Minibinder variants against a Bacteroidales DUF2867 domain-containing protein

The target is a DUF2867 domain-containing protein from Bacteroidales.

Target sequence: MIVTQKKNVPQKALVNKYLPVNYTDIFECTIKNASRITADNIQVAFWTVNPKWLENLFRIRNTLVKPFGLKGDENRNTEEIERCIREGGNYGLMSVPDKSENETVLYLSDKHLSAHLSVYIEYEANKQIISVITLVKFHNWLGYTYFYAICPFHHIVVRKMLKHAVKTCIRKDIK

Starting binder sequence: SKRAFLLALLRLSYESYVVLRDDARDQGDLEDEAALRRAYETISAFLRRVLAEEIAAERRANQ

In silico complex, binder last:
Amino acid sequence: MIVTQKKNVPQKALVNKYLPVNYTDIFECTIKNASRITADNIQVAFWTVNPKWLENLFRIRNTLVKPFGLKGDENRNTEEIERCIREGGNYGLMSVPDKSENETVLYLSDKHLSAHLSVYIEYEANKQIISVITLVKFHNWLGYTYFYAICPFHHIVVRKMLKHAVKTCIRKDIK
Amino acid sequence: SKRAFLLALLRLSYESYVVLRDDARDQGDLEDEAALRRAYETISAFLRRVLAEEIAAERRANQ
Repeated sequence: MIVTQKKNVPQKALVNKYLPVNYTDIFECTIKNASRITADNIQVAFWTVNPKWLENLFRIRNTLVKPFGLKGDENRNTEEIERCIREGGNYGLMSVPDKSENETVLYLSDKHLSAHLSVYIEYEANKQIISVITLVKFHNWLGYTYFYAICPFHHIVVRKMLKHAVKTCIRKDIK
Repeated sequence: SKRAFLLALLRLSYESYVVLRDDARDQGDLEDEAALRRAYETISAFLRRVLAEEIAAERRANQ
């Protein structure tokens, strides 16, 4: 499974309504000859099925930068996260401002930066094209500096997470 | 302070690099390991430049 970076947000994506922003990236992969995967299932896998390396990264981040007001979830309830994603609503910093048959948009915000994280899927004859779209607004210097300090890791982490989420959705129940 | 924040980000970048590098090594993923090293070098260079600018600004403010 190959994940590629794209330059343009798909024109039909709901997440376009939140442009313009300070930073955008798109990562895409294509799945052939598999059962239909929904955007909700990818988002749920993204946020609730975490490998050890990801849990360690969140732990390190929260220890080091939380005192400076960059918020994060230390005691996550995965059932509440899944409910938030599937049913819409709010849990902690997360909300679901938009959904369609082929897209789920998450929104996360604090006083330093905010982000829309969208999963958008194009369904074609024998394939599914899954896009993870990240839009970021910086509210101050701290948000700007933090994001650009983690941005190269973000590219690698999103690729790893997308691969993991897709494998999870293919091998297990699509919830 | 800005200096304290930048030092925390330098530590975060190093610790994050180690976690990601160790996972890539455990999986035998040489391409990811090389990409992670380049990412860490880019982040470190960025943060050290911003830190140097902040230190210089603090010194001017003390004159």

Every structure described here, and every gain, loss or lack of change in binding, is computed rather than measured.

The first round makes the substitution K2->L in the binder and is predicted to diminish binding. Either side chain lies against target W141 at the start of helix 1. Binder V50 now reaches W141 too, but binder F5 loses both that residue and target Y146, which may account for the cost. The starting design remains the template, the best design so far, on which each round builds.

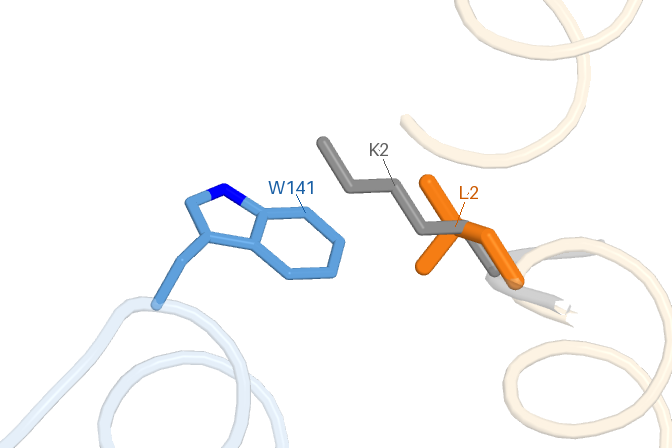
K2->L beside target W141, with the old side chain in gray, the new one in orange and the target in blue. The close-ups each come from a single predicted structure, whose polar contacts are dashed; the text follows the consensus of the predictions, so the two can differ.

A35->L, in helix 2, leaves predicted binding about the same. Alanine only grazes target I156, and leucine does no more despite its extra bulk. The template keeps A35.

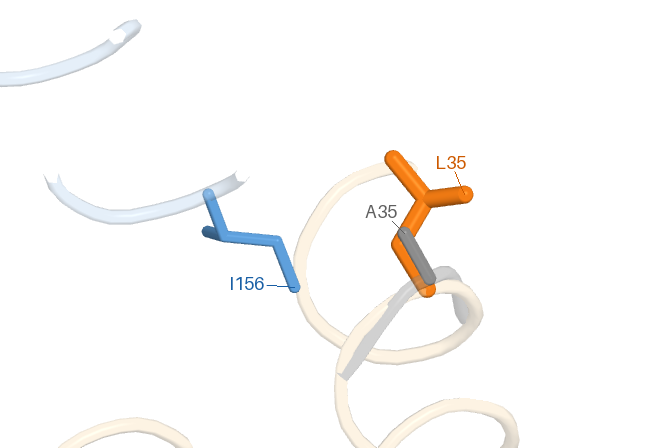
A35->L with target I156.

One turn along that helix, A39->I is predicted to diminish binding. Isoleucine retains the alanine's contacts with target P152 and F153 and adds I156. However, binder L36 and Y40 both lose F153, and binder L20 loses target V157. The larger side chain seems to gain its contact at its neighbours' expense, and it is not adopted.

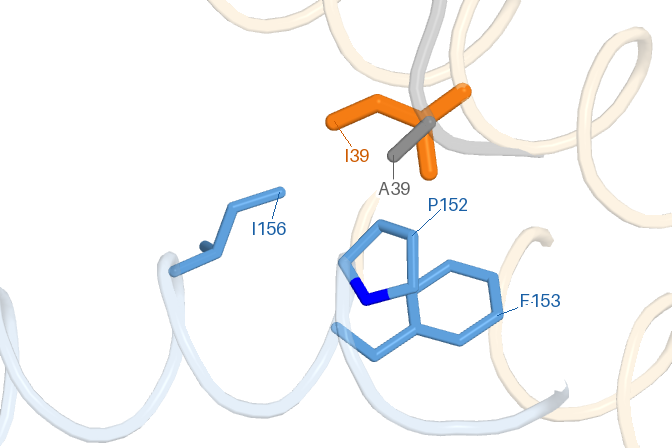
A39->I with target P152, F153 and I156.

L9->W, in helix 1, is predicted to diminish binding sharply. Leucine rests against target T145 and Y146, while tryptophan also reaches L142 and A149 and forms a hydrogen bond to T145. Binder L12 and S13 gain contacts as well, but binder F5 loses target L70, T145 and Y146. The indole probably competes for surface that F5 uses to better effect, and L9 stays.

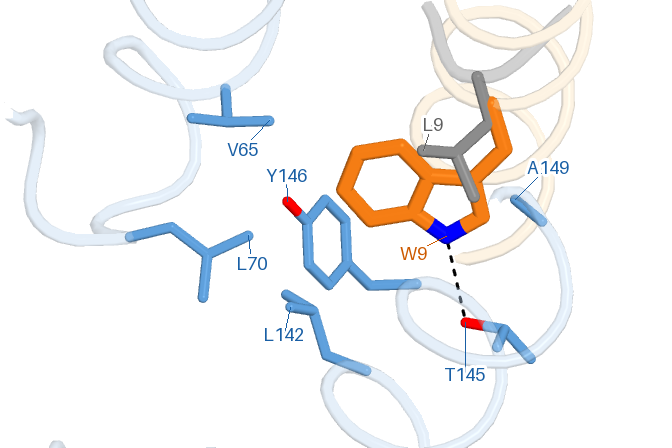
L9->W among target V65, L70, L142, T145, Y146 and A149.

With A39->V, predicted binding is again diminished. Valine meets the same target residues as alanine, P152 and F153, while binder L20, L36 and Y40 suffer the same losses as with isoleucine. The two rounds together suggest too little room here for a beta-branched side chain, so the template retains alanine.

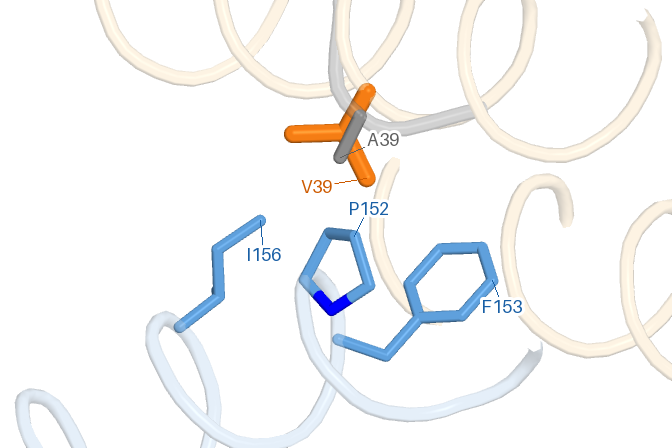
A39->V near target P152, F153 and I156.

Shortening a helix 1 side chain through L20->V is predicted to diminish binding. Leucine spans target W53, L57, F153 and V157, whereas valine reaches only W53 and L57. Binder S16 and Y40 also lose F153, and a new salt bridge from binder D32 to target K160 does not compensate. L20 is kept, apparently having the length needed to link these hydrophobic patches.

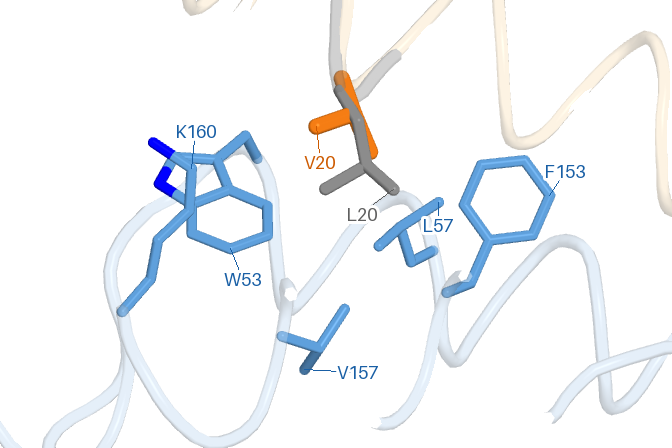
L20->V among target W53, L57, F153, V157 and K160.

A35->M has essentially no effect on predicted binding. The flexible methionine settles against target I156, which alanine only skims. Since neither leucine nor methionine helps, this helix 2 position looks peripheral, and the template is unchanged.

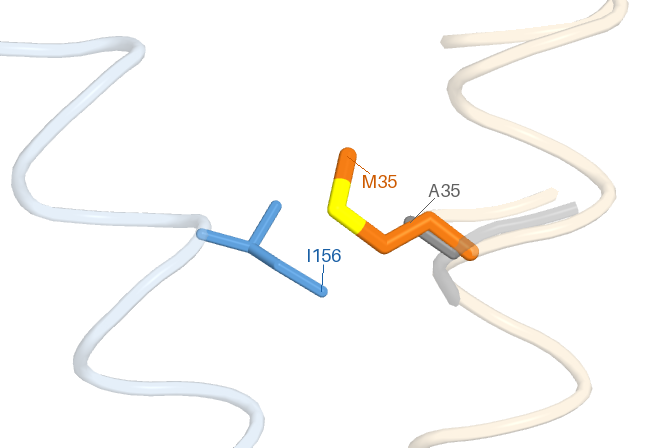
A35->M with target I156.

The next round, E15->L, is also neutral in the prediction. Both side chains lean from helix 1 onto target I60. The carbon stem of glutamate may already supply what this nonpolar contact needs, and E15 remains.

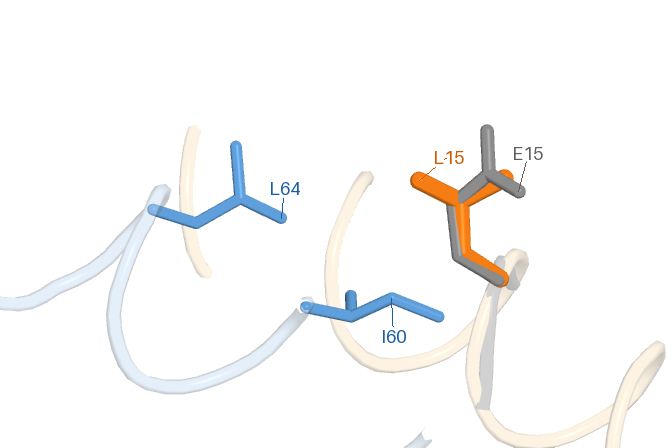
E15->L near target I60 and L64.

Reversing a helix 1 charge with R11->E leaves predicted binding much as it was. Arginine and glutamate each contact target L64, whose side chain has no charge to complement. The sign of the charge appears to matter little here, and the substitution is set aside.

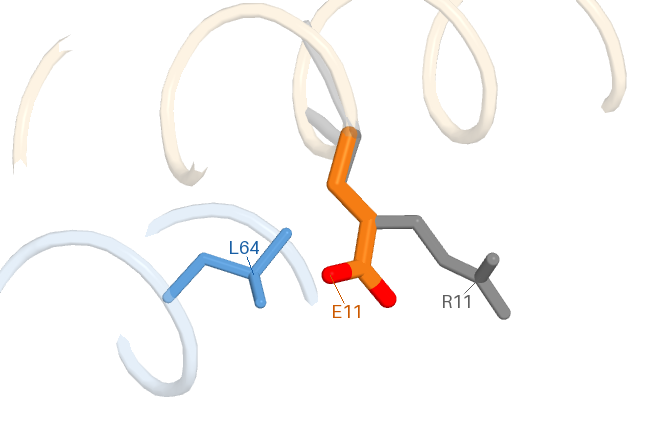
R11->E beside target L64.

F5->L is predicted to diminish binding. Near the start of helix 1, the phenyl ring sits among target F68, L70, W141, L142, T145 and Y146. Leucine gives up L70, T145 and Y146, which suggests that this broad pocket needs the size of an aromatic ring as well as hydrophobicity. The template keeps F5.

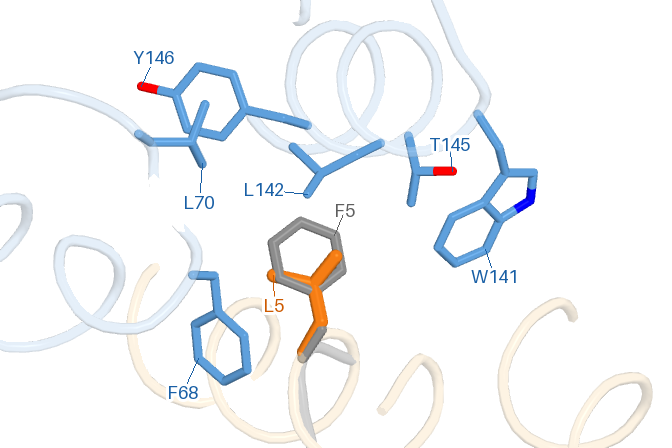
F5->L among target F68, L70, W141, L142, T145 and Y146.

Predicted binding holds steady with Y40->F in helix 2. Tyrosine lies against target F153, and phenylalanine makes only a glancing contact with it. The hydroxyl seems dispensable, but removing it brings no benefit, so Y40 stays.

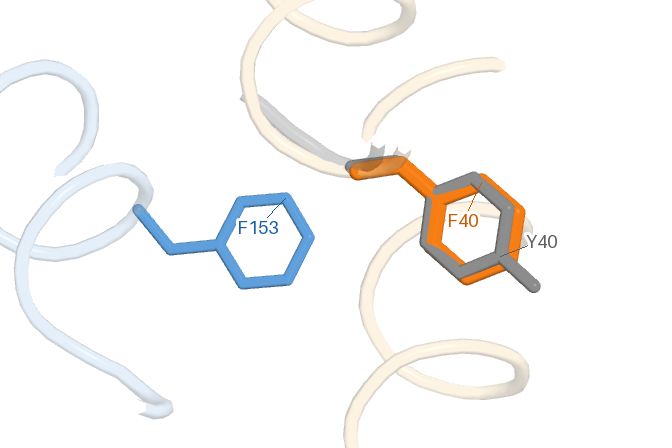
Y40->F beside target F153.

I43->L, also in helix 2, is predicted to diminish binding greatly. Isoleucine contacts target A149, P152 and F153, and leucine loses P152. As the two are isomers, shape is the likely issue, although this one loss hardly explains so large an effect. The substitution is dropped.

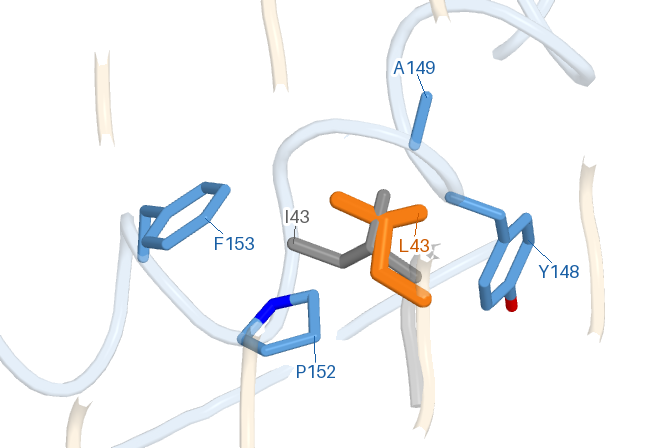
I43->L with target Y148, A149, P152 and F153.

D32->E is predicted to boost binding. Early in helix 2, aspartate only just reaches target K160. Glutamate forms a salt bridge with that lysine and lies against both it and target I156. The extra methylene plausibly brings the carboxylate within pairing distance without altering the binder's charge. E32 enters the template.

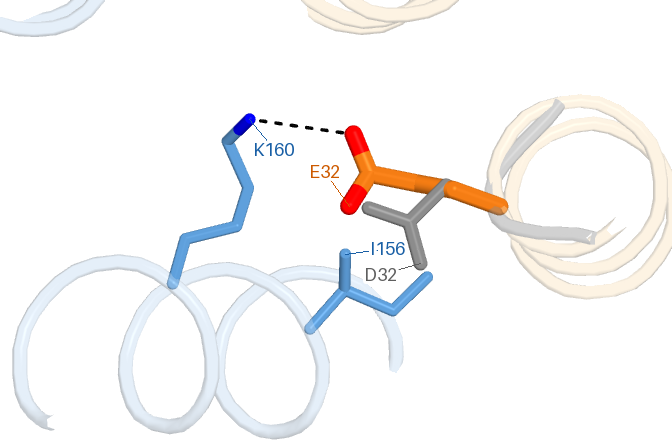
D32->E near target I156 and K160.

On this new template, L36->V is predicted to boost binding further. Leucine touches target F153 and I156, while valine touches only I156. Binder E32 loses I156, but binder T42 gains target P152. A smaller side chain may let helix 2 seat differently against the target. V36 is carried forward with E32.

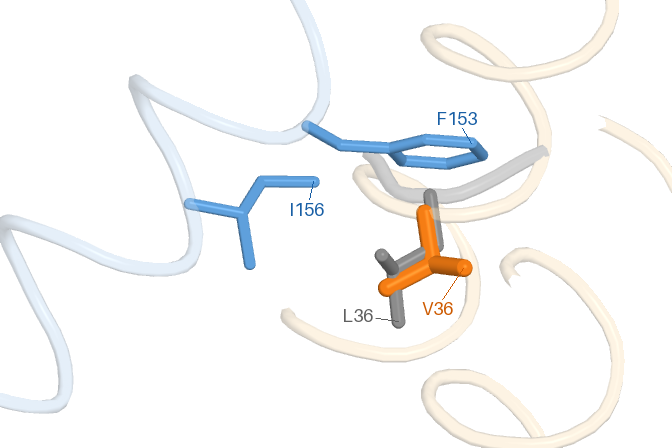
L36->V near target F153 and I156.

I43->S brings another predicted boost to binding. Serine preserves the contacts with target P152 and F153 and replaces isoleucine's nonpolar contact at A149 with a hydrogen bond to that residue's backbone. Binder F46 also gains target Y144. Given the result with leucine, this looks like a tight site, sensitive to shape, where a small hydroxyl group can find a backbone partner. S43 joins E32 and V36 in the template.

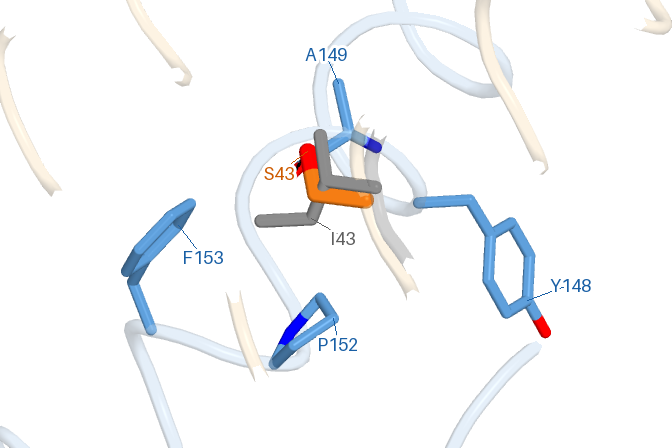
I43->S with target Y148, A149, P152 and F153.

L47->D makes little difference to predicted binding. Leucine contacts target A149 from helix 2, and aspartate merely brushes it. Elsewhere, binder L20 gains target I156 and binder F46 loses target Y144. Tolerance of a charge suggests that the position lies at the rim of the interface. L47 is retained.

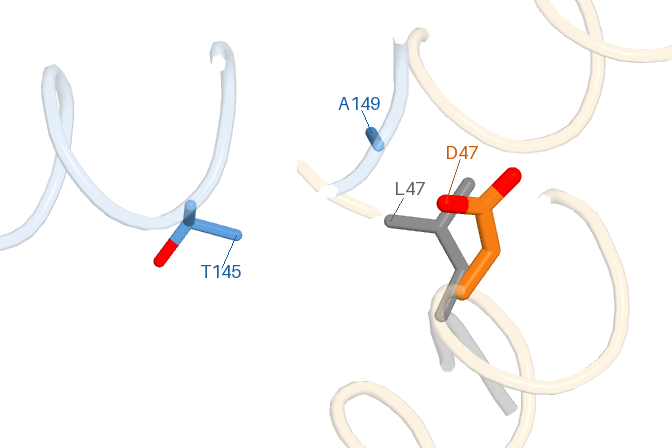
L47->D near target T145 and A149.

Back in helix 1, S16->T is predicted neither to boost nor to diminish binding appreciably. Threonine keeps serine's contact with target F153 and adds L57, while binder L20 picks up target V157. There is evidently room for the extra methyl group but little to gain from it, and the template keeps S16.

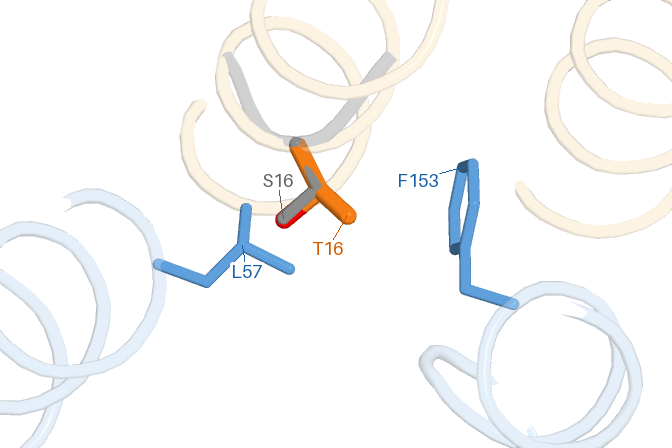
S16->T with target L57 and F153.

F5->W leaves predicted binding about level with the template. Phenylalanine here contacts target F68, L70, W141, L142 and T145. Tryptophan extends this to V65 and Y146 and engages T145 through a hydrogen bond. Binder L6 gains target T145, while binder F46 loses target A149. The pocket appears to accept either aromatic ring, in contrast to the smaller leucine, and F5 stays.

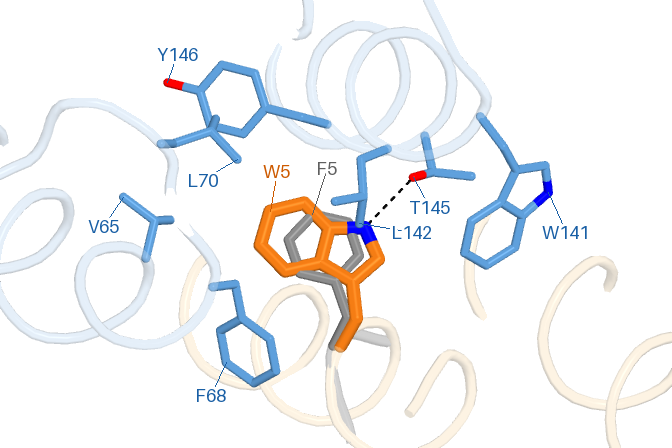
F5->W among target V65, F68, L70, W141, L142, T145 and Y146.

The best design overall carries D32->E + L36->V + I43->S, all in helix 2. It is predicted to bind far better than the starting design, and its interface is modelled with confidence.

Final binder sequence: SKRAFLLALLRLSYESYVVLRDDARDQGDLEEEAAVRRAYETSSAFLRRVLAEEIAAERRANQ

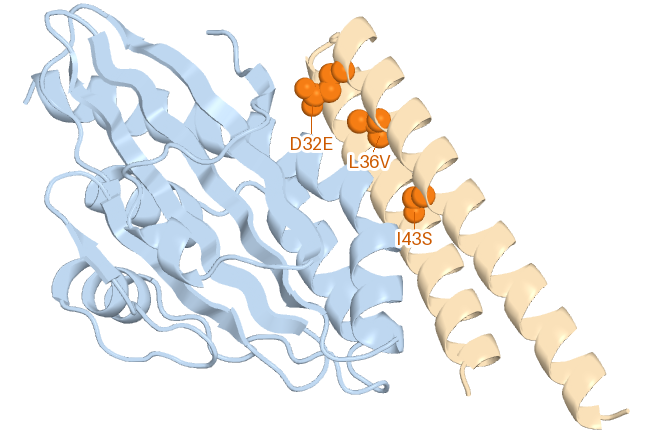
The whole final complex, with the target in pale blue, the binder in pale orange and the side chains that differ from the start as orange spheres.

Against this largely hydrophobic site, the predictions favor a helix 1 with well-fitted nonpolar anchors. These are an aromatic ring at binder position 5, in the pocket around target F68, L70 and W141; leucine rather than tryptophan at position 9, against target T145 and Y146; and leucine rather than valine at position 20, linking target W53 and L57 to F153.

On helix 2 they favor compact side chains facing target P152, F153 and I156: valine at binder position 36, alanine at 39, and serine at 43, where it can hydrogen-bond to the backbone of target A149. Glutamate at position 32 has the reach to pair with target K160. Binder positions 11, 15, 16, 35, 40 and 47 tolerate the substitutions tried, without predicted benefit.

The predictions argue against shrinking the anchors at binder positions 5 and 20, adding bulk at 9 or 39, and placing leucine at 2 or 43. Extra contacts from a larger side chain are a poor guide to predicted binding on this target, especially when neighbouring binder residues lose theirs.